# Shaping a nanobody against a YdhG-like protein

The starting design is a nanobody that rests its CDR2 and CDR3 loops against the target, a YdhG-like domain-containing protein. Every structure and change in binding described here is computed, not measured.

Target: MKELKEKFKTIDEYIRTFPAEVQIELEKMKKTIQEVAPEATEAIRYQMPTFRLNNKNLVHFAAFKNHIGFYPIPSGIEAFKKELSLYKQGKGSVQFPLDKPVPYELVKKIVTFRVAENMKESKSGY

Starting nanobody: QVQLVESGGGLVQAGGSLRLSCAASGRSIEDYAVGWYRQAPGKQRELVAAIMFMDETNYGDFVKGRFTISRGNAKNTVYLQMNSLSVEDTAVYYCAAVTFWNFYNGTFSVSNVDYWGQGTQVTVSS

Modelled complex:
Amino acid sequence: MKELKEKFKTIDEYIRTFPAEVQIELEKMKKTIQEVAPEATEAIRYQMPTFRLNNKNLVHFAAFKNHIGFYPIPSGIEAFKKELSLYKQGKGSVQFPLDKPVPYELVKKIVTFRVAENMKESKSGY
Amino acid sequence: QVQLVESGGGLVQAGGSLRLSCAASGRSIEDYAVGWYRQAPGKQRELVAAIMFMDETNYGDFVKGRFTISRGNAKNTVYLQMNSLSVEDTAVYYCAAVTFWNFYNGTFSVSNVDYWGQGTQVTVSS
Repeated sequence: MKELKEKFKTIDEYIRTFPAEVQIELEKMKKTIQEVAPEATEAIRYQMPTFRLNNKNLVHFAAFKNHIGFYPIPSGIEAFKKELSLYKQGKGSVQFPLDKPVPYELVKKIVTFRVAENMKESKSGY
Repeated sequence: QVQLVESGGGLVQAGGSLRLSCAASGRSIEDYAVGWYRQAPGKQRELVAAIMFMDETNYGDFVKGRFTISRGNAKNTVYLQMNSLSVEDTAVYYCAAVTFWNFYNGTFSVSNVDYWGQGTQVTVSS
């Protein structure tokens, strides 16, 4: 009952559990994040694919039945609120429906913002 | 181990509103997907609404925009605002917490719930 053990060890292990068409979108998301954050490391947190940078979580993503969940944290959502207005949002989350193209160019912009924010936090302190 | 305590149920006239609260103790509510389920007499327990990582939300189809789930992390509490209530909403409402993030729609299956509250009765009169 008590411990929250991660079901998956790697992002690739996670991705392989989905249907082929979902795997394609998850691979694109992974590649998109890696492209703009090449120094970020892969992890699983909250049982989701996670990229970490400077010992902090950078972004998360996950597949659901009908959408990809993207989690750039609250600052990432607020910074792109206008561009994300077409999508269902939470405080630090956005849903990209799978019956429509996933906006990977927007994901790039959001991750780029998160990298810059992460770098500022690391330089300012510990 | 988390303990969940519901409040806010009661008798309300059709067309009215109620706000349910689910206070959690023992662990942070942020570690869980938290949901509201309901069970009407003679019916199976069904998902009403769920809130999860970074405030991503999901609703049962019957909700039709009438209910809103939210989280007050400072009070370690999840809320369900229920508007435009009808007699068909009469049920016992249960708060639930889930530690396993299913990557299909099964995350919100009753069989995946790790912790239940005791329930609070909502009765909608015509």

Numbering runs sequentially along each chain, and residues are the nanobody's unless marked as the target's. In CDR2, F53 lies against target Y46, M48, H60 and Y71. M54 sits by target P74 and hydrogen-bonds to the backbone of target K91 and G92, while E56 hydrogen-bonds to target H67, Y71 and Q95. In CDR3, F100 and W101 meet target Q47, and Y104 reaches target F18 and P19.

Each mutant is built from and compared with the incumbent, the best design so far.

## CDR2 and the base of CDR3

What follows from swapping M to L at position 54 and D to A at position 114?

Result: The pair is expected to enhance affinity, and this mutant becomes the incumbent. The nanobody shifts, and L54 leaves methionine's backbone bonds behind to nestle against target Y46, M48, H60 and Y71, largely replacing F53 there. Branched, nonpolar leucine plausibly suits this aromatic patch. A114 grazes target M1 and K2, while D31 gains a salt bridge to target K7. Neither swap can take sole credit.

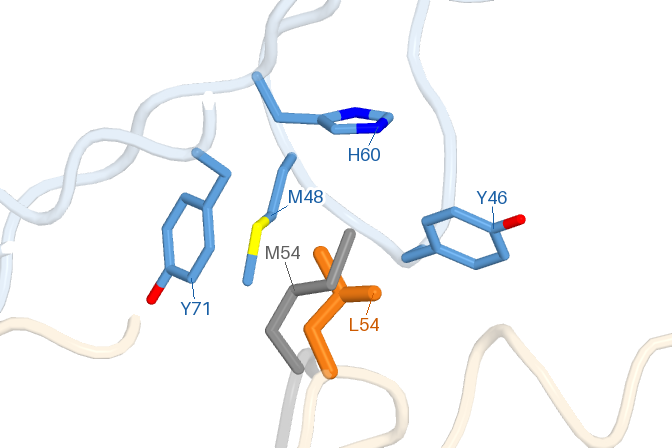
M to L at position 54 beside target Y46, M48, H60 and Y71, with the old binder laid onto the new pose (old side chain gray, new orange, target blue). Here and below, any dashes link polar atoms that lie close in one sampled model; the description keeps to bonds found in a majority of the models.

How does F to Y at position 53 fare with V to I at position 113?

Result: Affinity is expected to fall. Y53 still leans on target Y46, and position 113 still has no lasting contact, but the pose moves and D31 loses its bonds to target K7 and Q47. The cost may therefore be indirect.

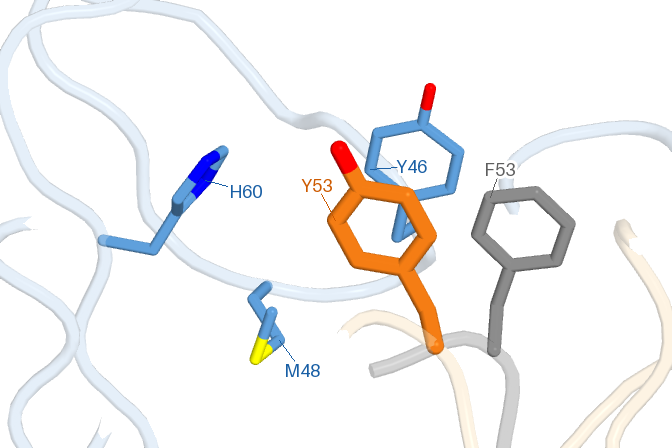
F to Y at position 53, near target Y46, M48 and H60.

What about F to M at position 103 with N to D at position 112?

Result: Predicted affinity is about the same, so the incumbent stays. Flexible methionine covers target M48 and F64 as the ring did, and D112 finds no partner. New packing by F100 and Y104 may offset the bonds D31 loses as the pose shifts.

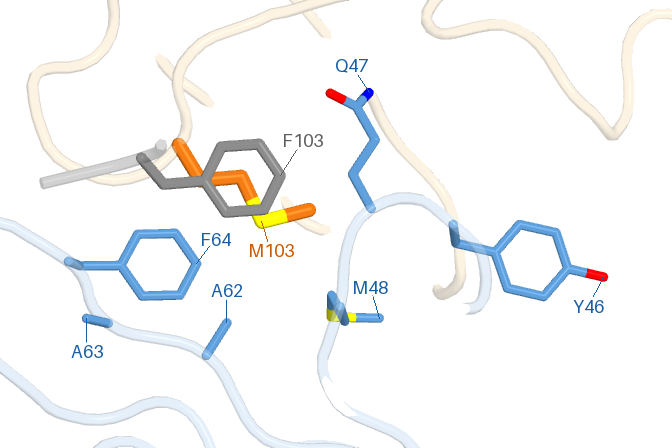
F to M at position 103, near target M48, A62 and F64.

## Polar and nonpolar positions across the loops

What happens with D to I at position 31, F to E at 53, E to V at 56 and W to I at 101?

Result: These swaps are expected to reduce affinity sharply, and the model cannot place the mutant reliably. Likely contributors are the loss of the acids that bonded to target K7 and H67, and a charge replacing the ring against target Y46.

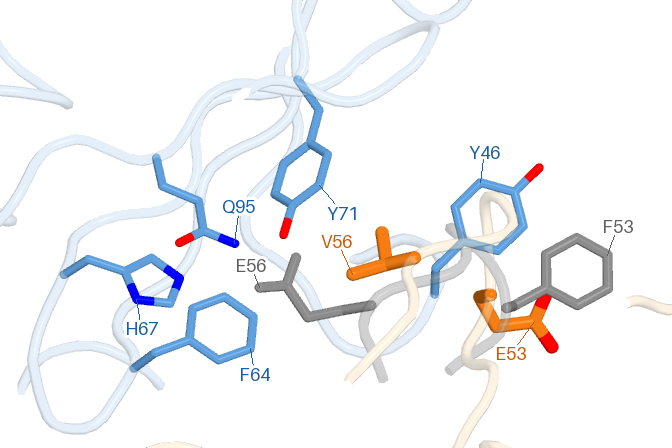
E to V at position 56 and F to E at position 53, with target Y46, F64, H67, Y71 and Q95.

What does V to I at position 113 do alone?

Result: It is expected to reduce affinity, and no dependable pose emerges. V113 has no steady target contact in the incumbent, so contacts do not explain the loss. The extra bulk might disturb the base of CDR3.

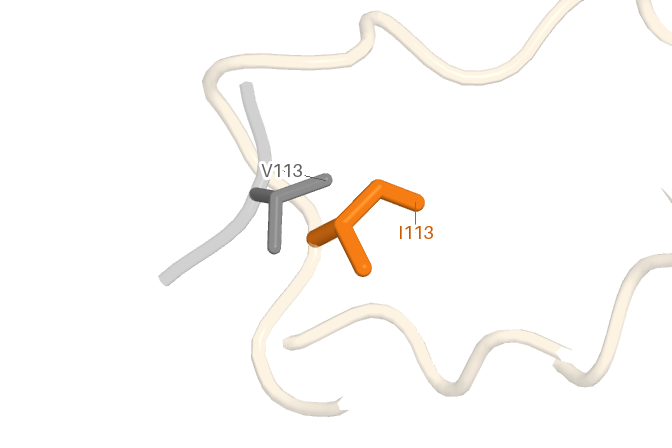
V to I at position 113, with no target residue close enough to draw.

How do D to K at position 31, L to N at 54, E to D at 56 and Y to F at 104 combine?

Result: A large drop in affinity is expected, with the binding geometry uncertain. K31 could repel target K7, N54 makes a nonpolar contact polar, and the shorter D56 may miss glutamate's partners. F104 also lacks tyrosine's hydroxyl, but the effects cannot be separated.

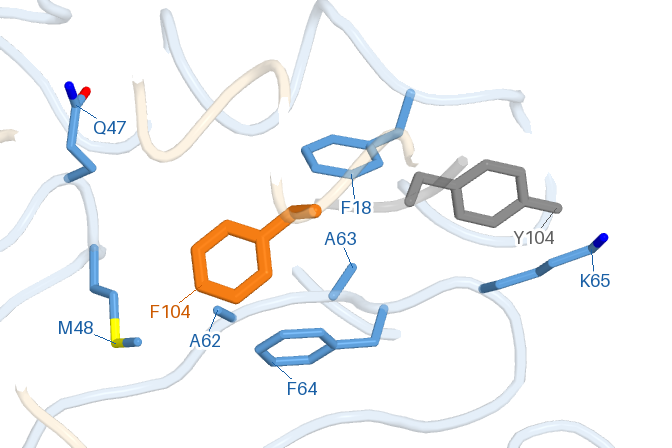
Y to F at position 104, laid onto the earlier pose near target F18, A63 and F64.

What comes of E to L at position 56 with Y to Q at position 104?

Result: The mutant is expected to lose affinity and has no clear placement. Leucine's side chain cannot hydrogen-bond to target H67, Y71 or Q95, and glutamine lacks the ring that covered target F18, P19, V22 and F64. Either loss could matter.

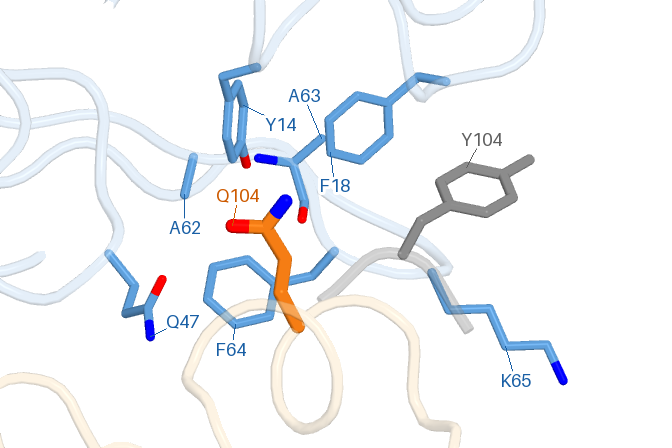
Y to Q at position 104, laid onto the earlier pose near target F18, F64 and K65.

## The CDR3 aromatics and their CDR2 neighbors

What is the effect of F to Y at position 100 with F to M at position 103?

Result: Little change in affinity is expected, and neither swap is kept. Y100 settles against target K7, while M103 keeps target F64 but leaves target M48. In the shifted pose, F53 regains target M48 and H60 as D31 loses its bonds, apparently an even trade.

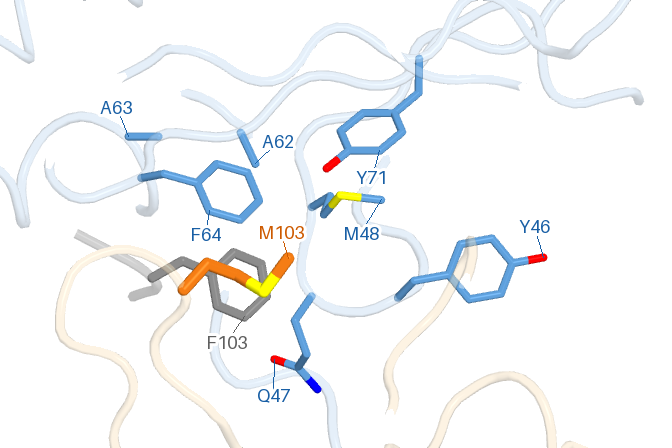
F to M at position 103, beside target M48, F64 and Y71.

How does a mutant fare with L to S at position 54, W to H at 101, F to E at 103 and N to W at 105?

Result: Predicted affinity falls steeply, and the pose is unresolved. L54 and F103 both touched target M48 and nearby aromatic rings, a surface that small, polar serine and charged glutamate probably suit poorly. The other swaps may contribute too.

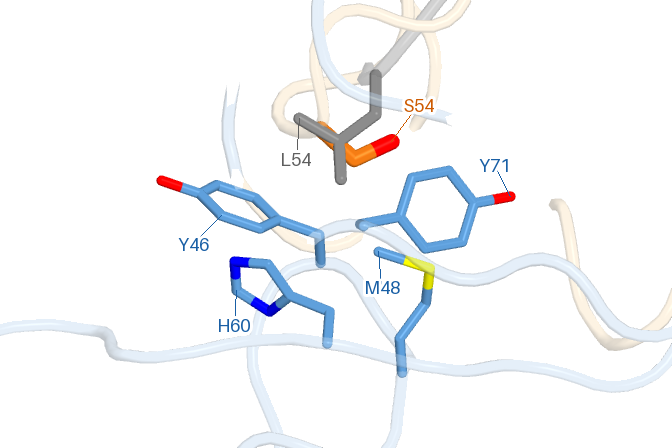
L to S at position 54, with target Y46, M48, H60 and Y71.

What does F to Y at position 100 do by itself?

Result: It is expected to leave affinity essentially unchanged, and the incumbent stands. Either ring only brushes target Q47, with tyrosine also grazing target K5. D31 loses its salt bridge to target K7, suggesting that this bridge is dispensable.

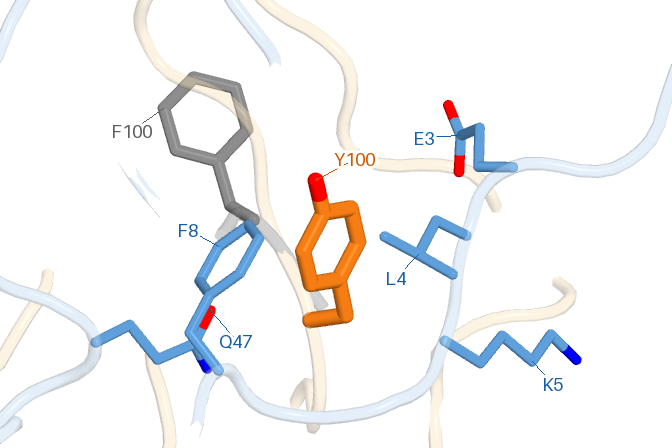
F to Y at position 100, near target L4, K5 and Q47.

What follows from L to M at position 54 with W to F at position 101?

Result: Together they are expected to reduce affinity. M54 returns to its original seat by target P74 and G92, and F53 moves back onto target M48, H60 and Y71. The smaller F101 gives up tryptophan's packing against target Q47 and merely skims target K7. Either change could be responsible.

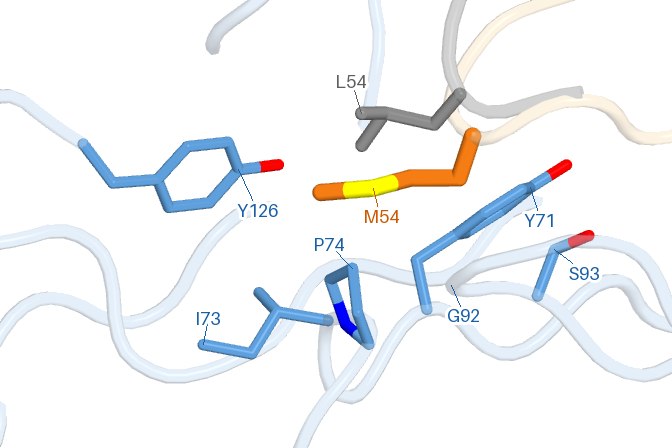
L to M at position 54 near target Y71, P74 and G92, with the old binder laid onto the new pose.

What about W to R at position 101, N to F at 105, A to Y at 114 and Y to E at 115?

Result: Affinity is expected to be much lower, and no trustworthy pose is found. Of the replaced residues, only W101 made substantial contact, with target Q47. Losing its broad ring may hurt, as might added bulk or charge at the loop's base.

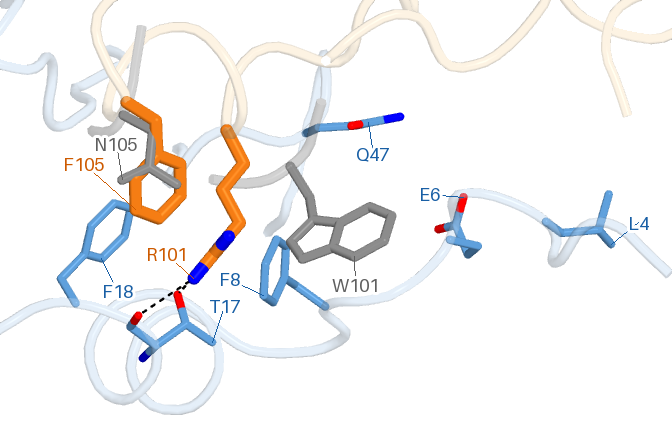
W to R at position 101 and N to F at position 105, with target L4, F8, F18 and Q47.

## Around target H60 and K5

What does F to Y at position 53 do on its own?

Result: Predicted affinity holds about level, so the incumbent remains. Y53 keeps target Y46 and adds packing and a hydrogen bond with target H60. Losses elsewhere, including L54's contact with target M48, may cancel the gain.

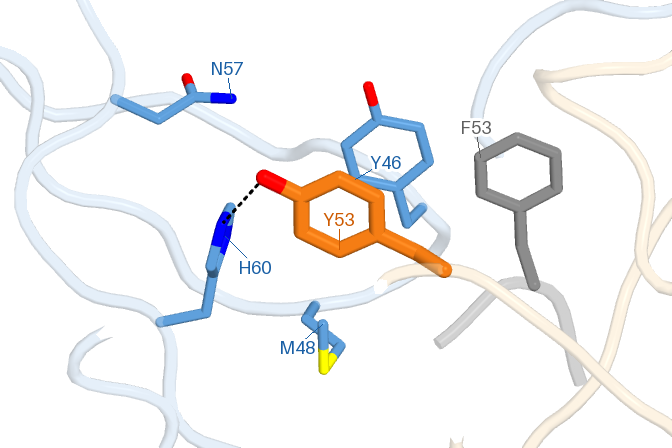
F to Y at position 53, beside target Y46, M48, N57 and H60.

How do F to Y at position 53, F to Y at 100, F to M at 103 and N to D at 112 combine?

Result: They are expected to enhance affinity, and all four pass into the new incumbent. In a shifted pose, Y53 hydrogen-bonds to target H60, Y100 lies along target K5, K7 and Q47, and M103 retains target M48 and F64. D112 forms a salt bridge with target K5, where asparagine had no partner. Each swap has already appeared in a neutral mutant, so the benefit seems to depend on their combination.

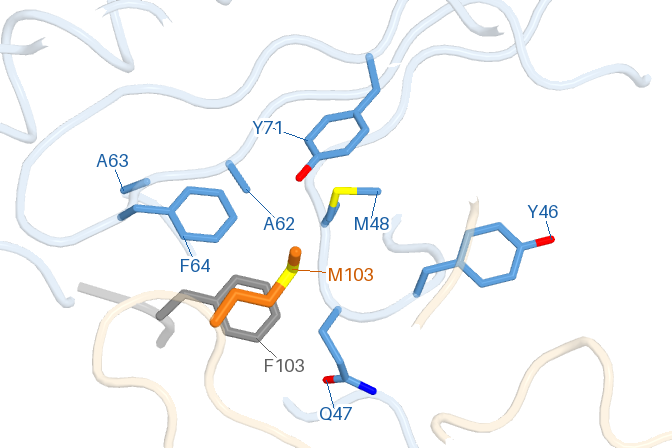
F to M at position 103, among target Q47, M48, A62 and F64.

## The target's N-terminus and F64

What happens with N to F at position 58 and V to I at position 113?

Result: This mutant is expected to have reduced affinity. F58 adds a contact with target F64, but I113 loses the backbone hydrogen bond that V113 now makes to target K2. D31 also parts from target Y46.

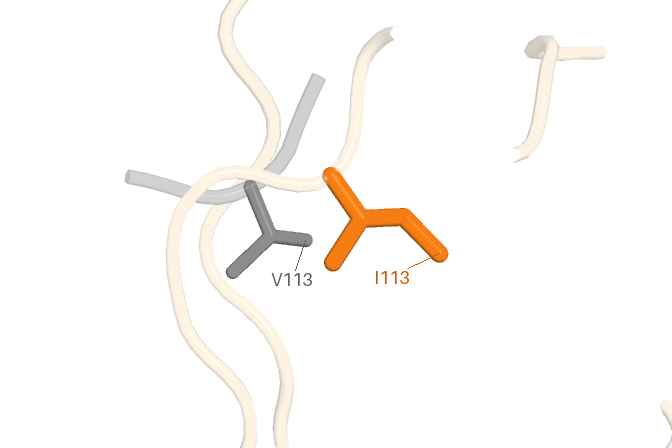
V to I at position 113, with no target residue within drawing range.

What comes of D to Y at position 31 with V to G at position 113?

Result: The pair is expected to reduce affinity greatly. Y31 touches target L4 and Y46 but lacks aspartate's hydrogen bond to the latter. G113 releases target K2, the pose moves, and Y53 loses target H60. Glycine may loosen the loop, though its share of the loss is unknown.

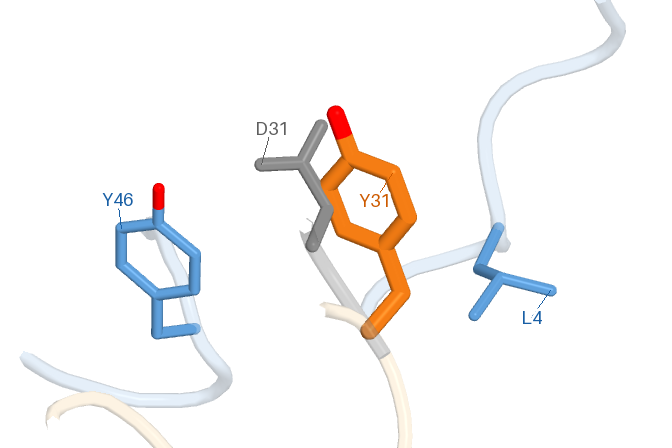
D to Y at position 31, beside target L4 and Y46.

What does N to F at position 58 do alone?

Result: Enhanced affinity is expected, and the swap is kept. Asparagine had no steady contact, whereas the phenyl ring rests on target F64, plausibly burying more nonpolar surface. E56 also gains packing there, and M103 reaches target A62. This points to I113 as the liability when the two swaps came together.

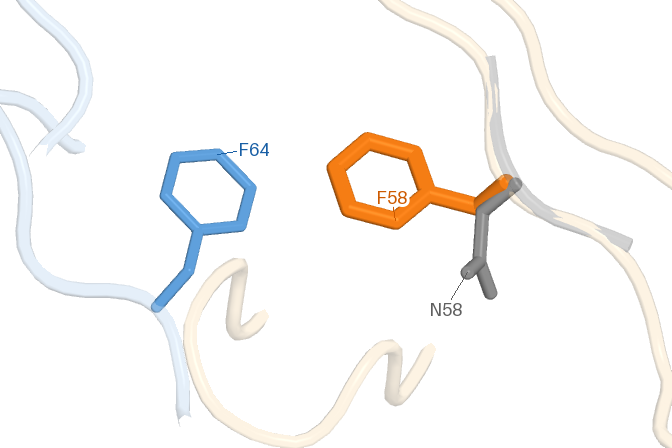
N to F at position 58, beside target F64.

## The whole interface

This last mutant is the best overall, with predicted affinity far above the starting design's and a confidently modelled interface. It carries Y53, L54, F58, Y100, M103, D112 and A114.

Final nanobody: QVQLVESGGGLVQAGGSLRLSCAASGRSIEDYAVGWYRQAPGKQRELVAAIMYLDETFYGDFVKGRFTISRGNAKNTVYLQMNSLSVEDTAVYYCAAVTYWNMYNGTFSVSDVAYWGQGTQVTVSS

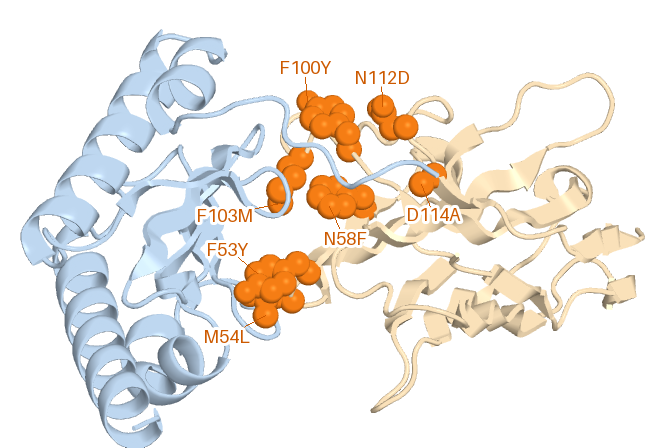
The final complex, with the target pale blue, the nanobody pale orange and side chains that differ from the start as orange spheres.

The predictions favor nonpolar cover for the target's aromatic surface, edged with polar bonds. In CDR2, that means a hydrogen-bonding ring at 53 for target H60, leucine at 54, which ends up against target Y71, P74 and G92, glutamate at 56 for target Y71, and an aromatic at 58 for target F64. Only F58 shows a gain in isolation.

In CDR3, they favor large rings at 100 and 101 around target Q47 and at 104 by target F18, a nonpolar side chain at 103 for target M48 and F64, and an acid at 112 for target K5. Valine is preferred at 113, where every mutant with a replacement fares worse.

They disfavor charge at 53 or 103, small polar residues at 54, and replacing D31, E56, W101 or Y104, although these warnings all come from mutants with several swaps.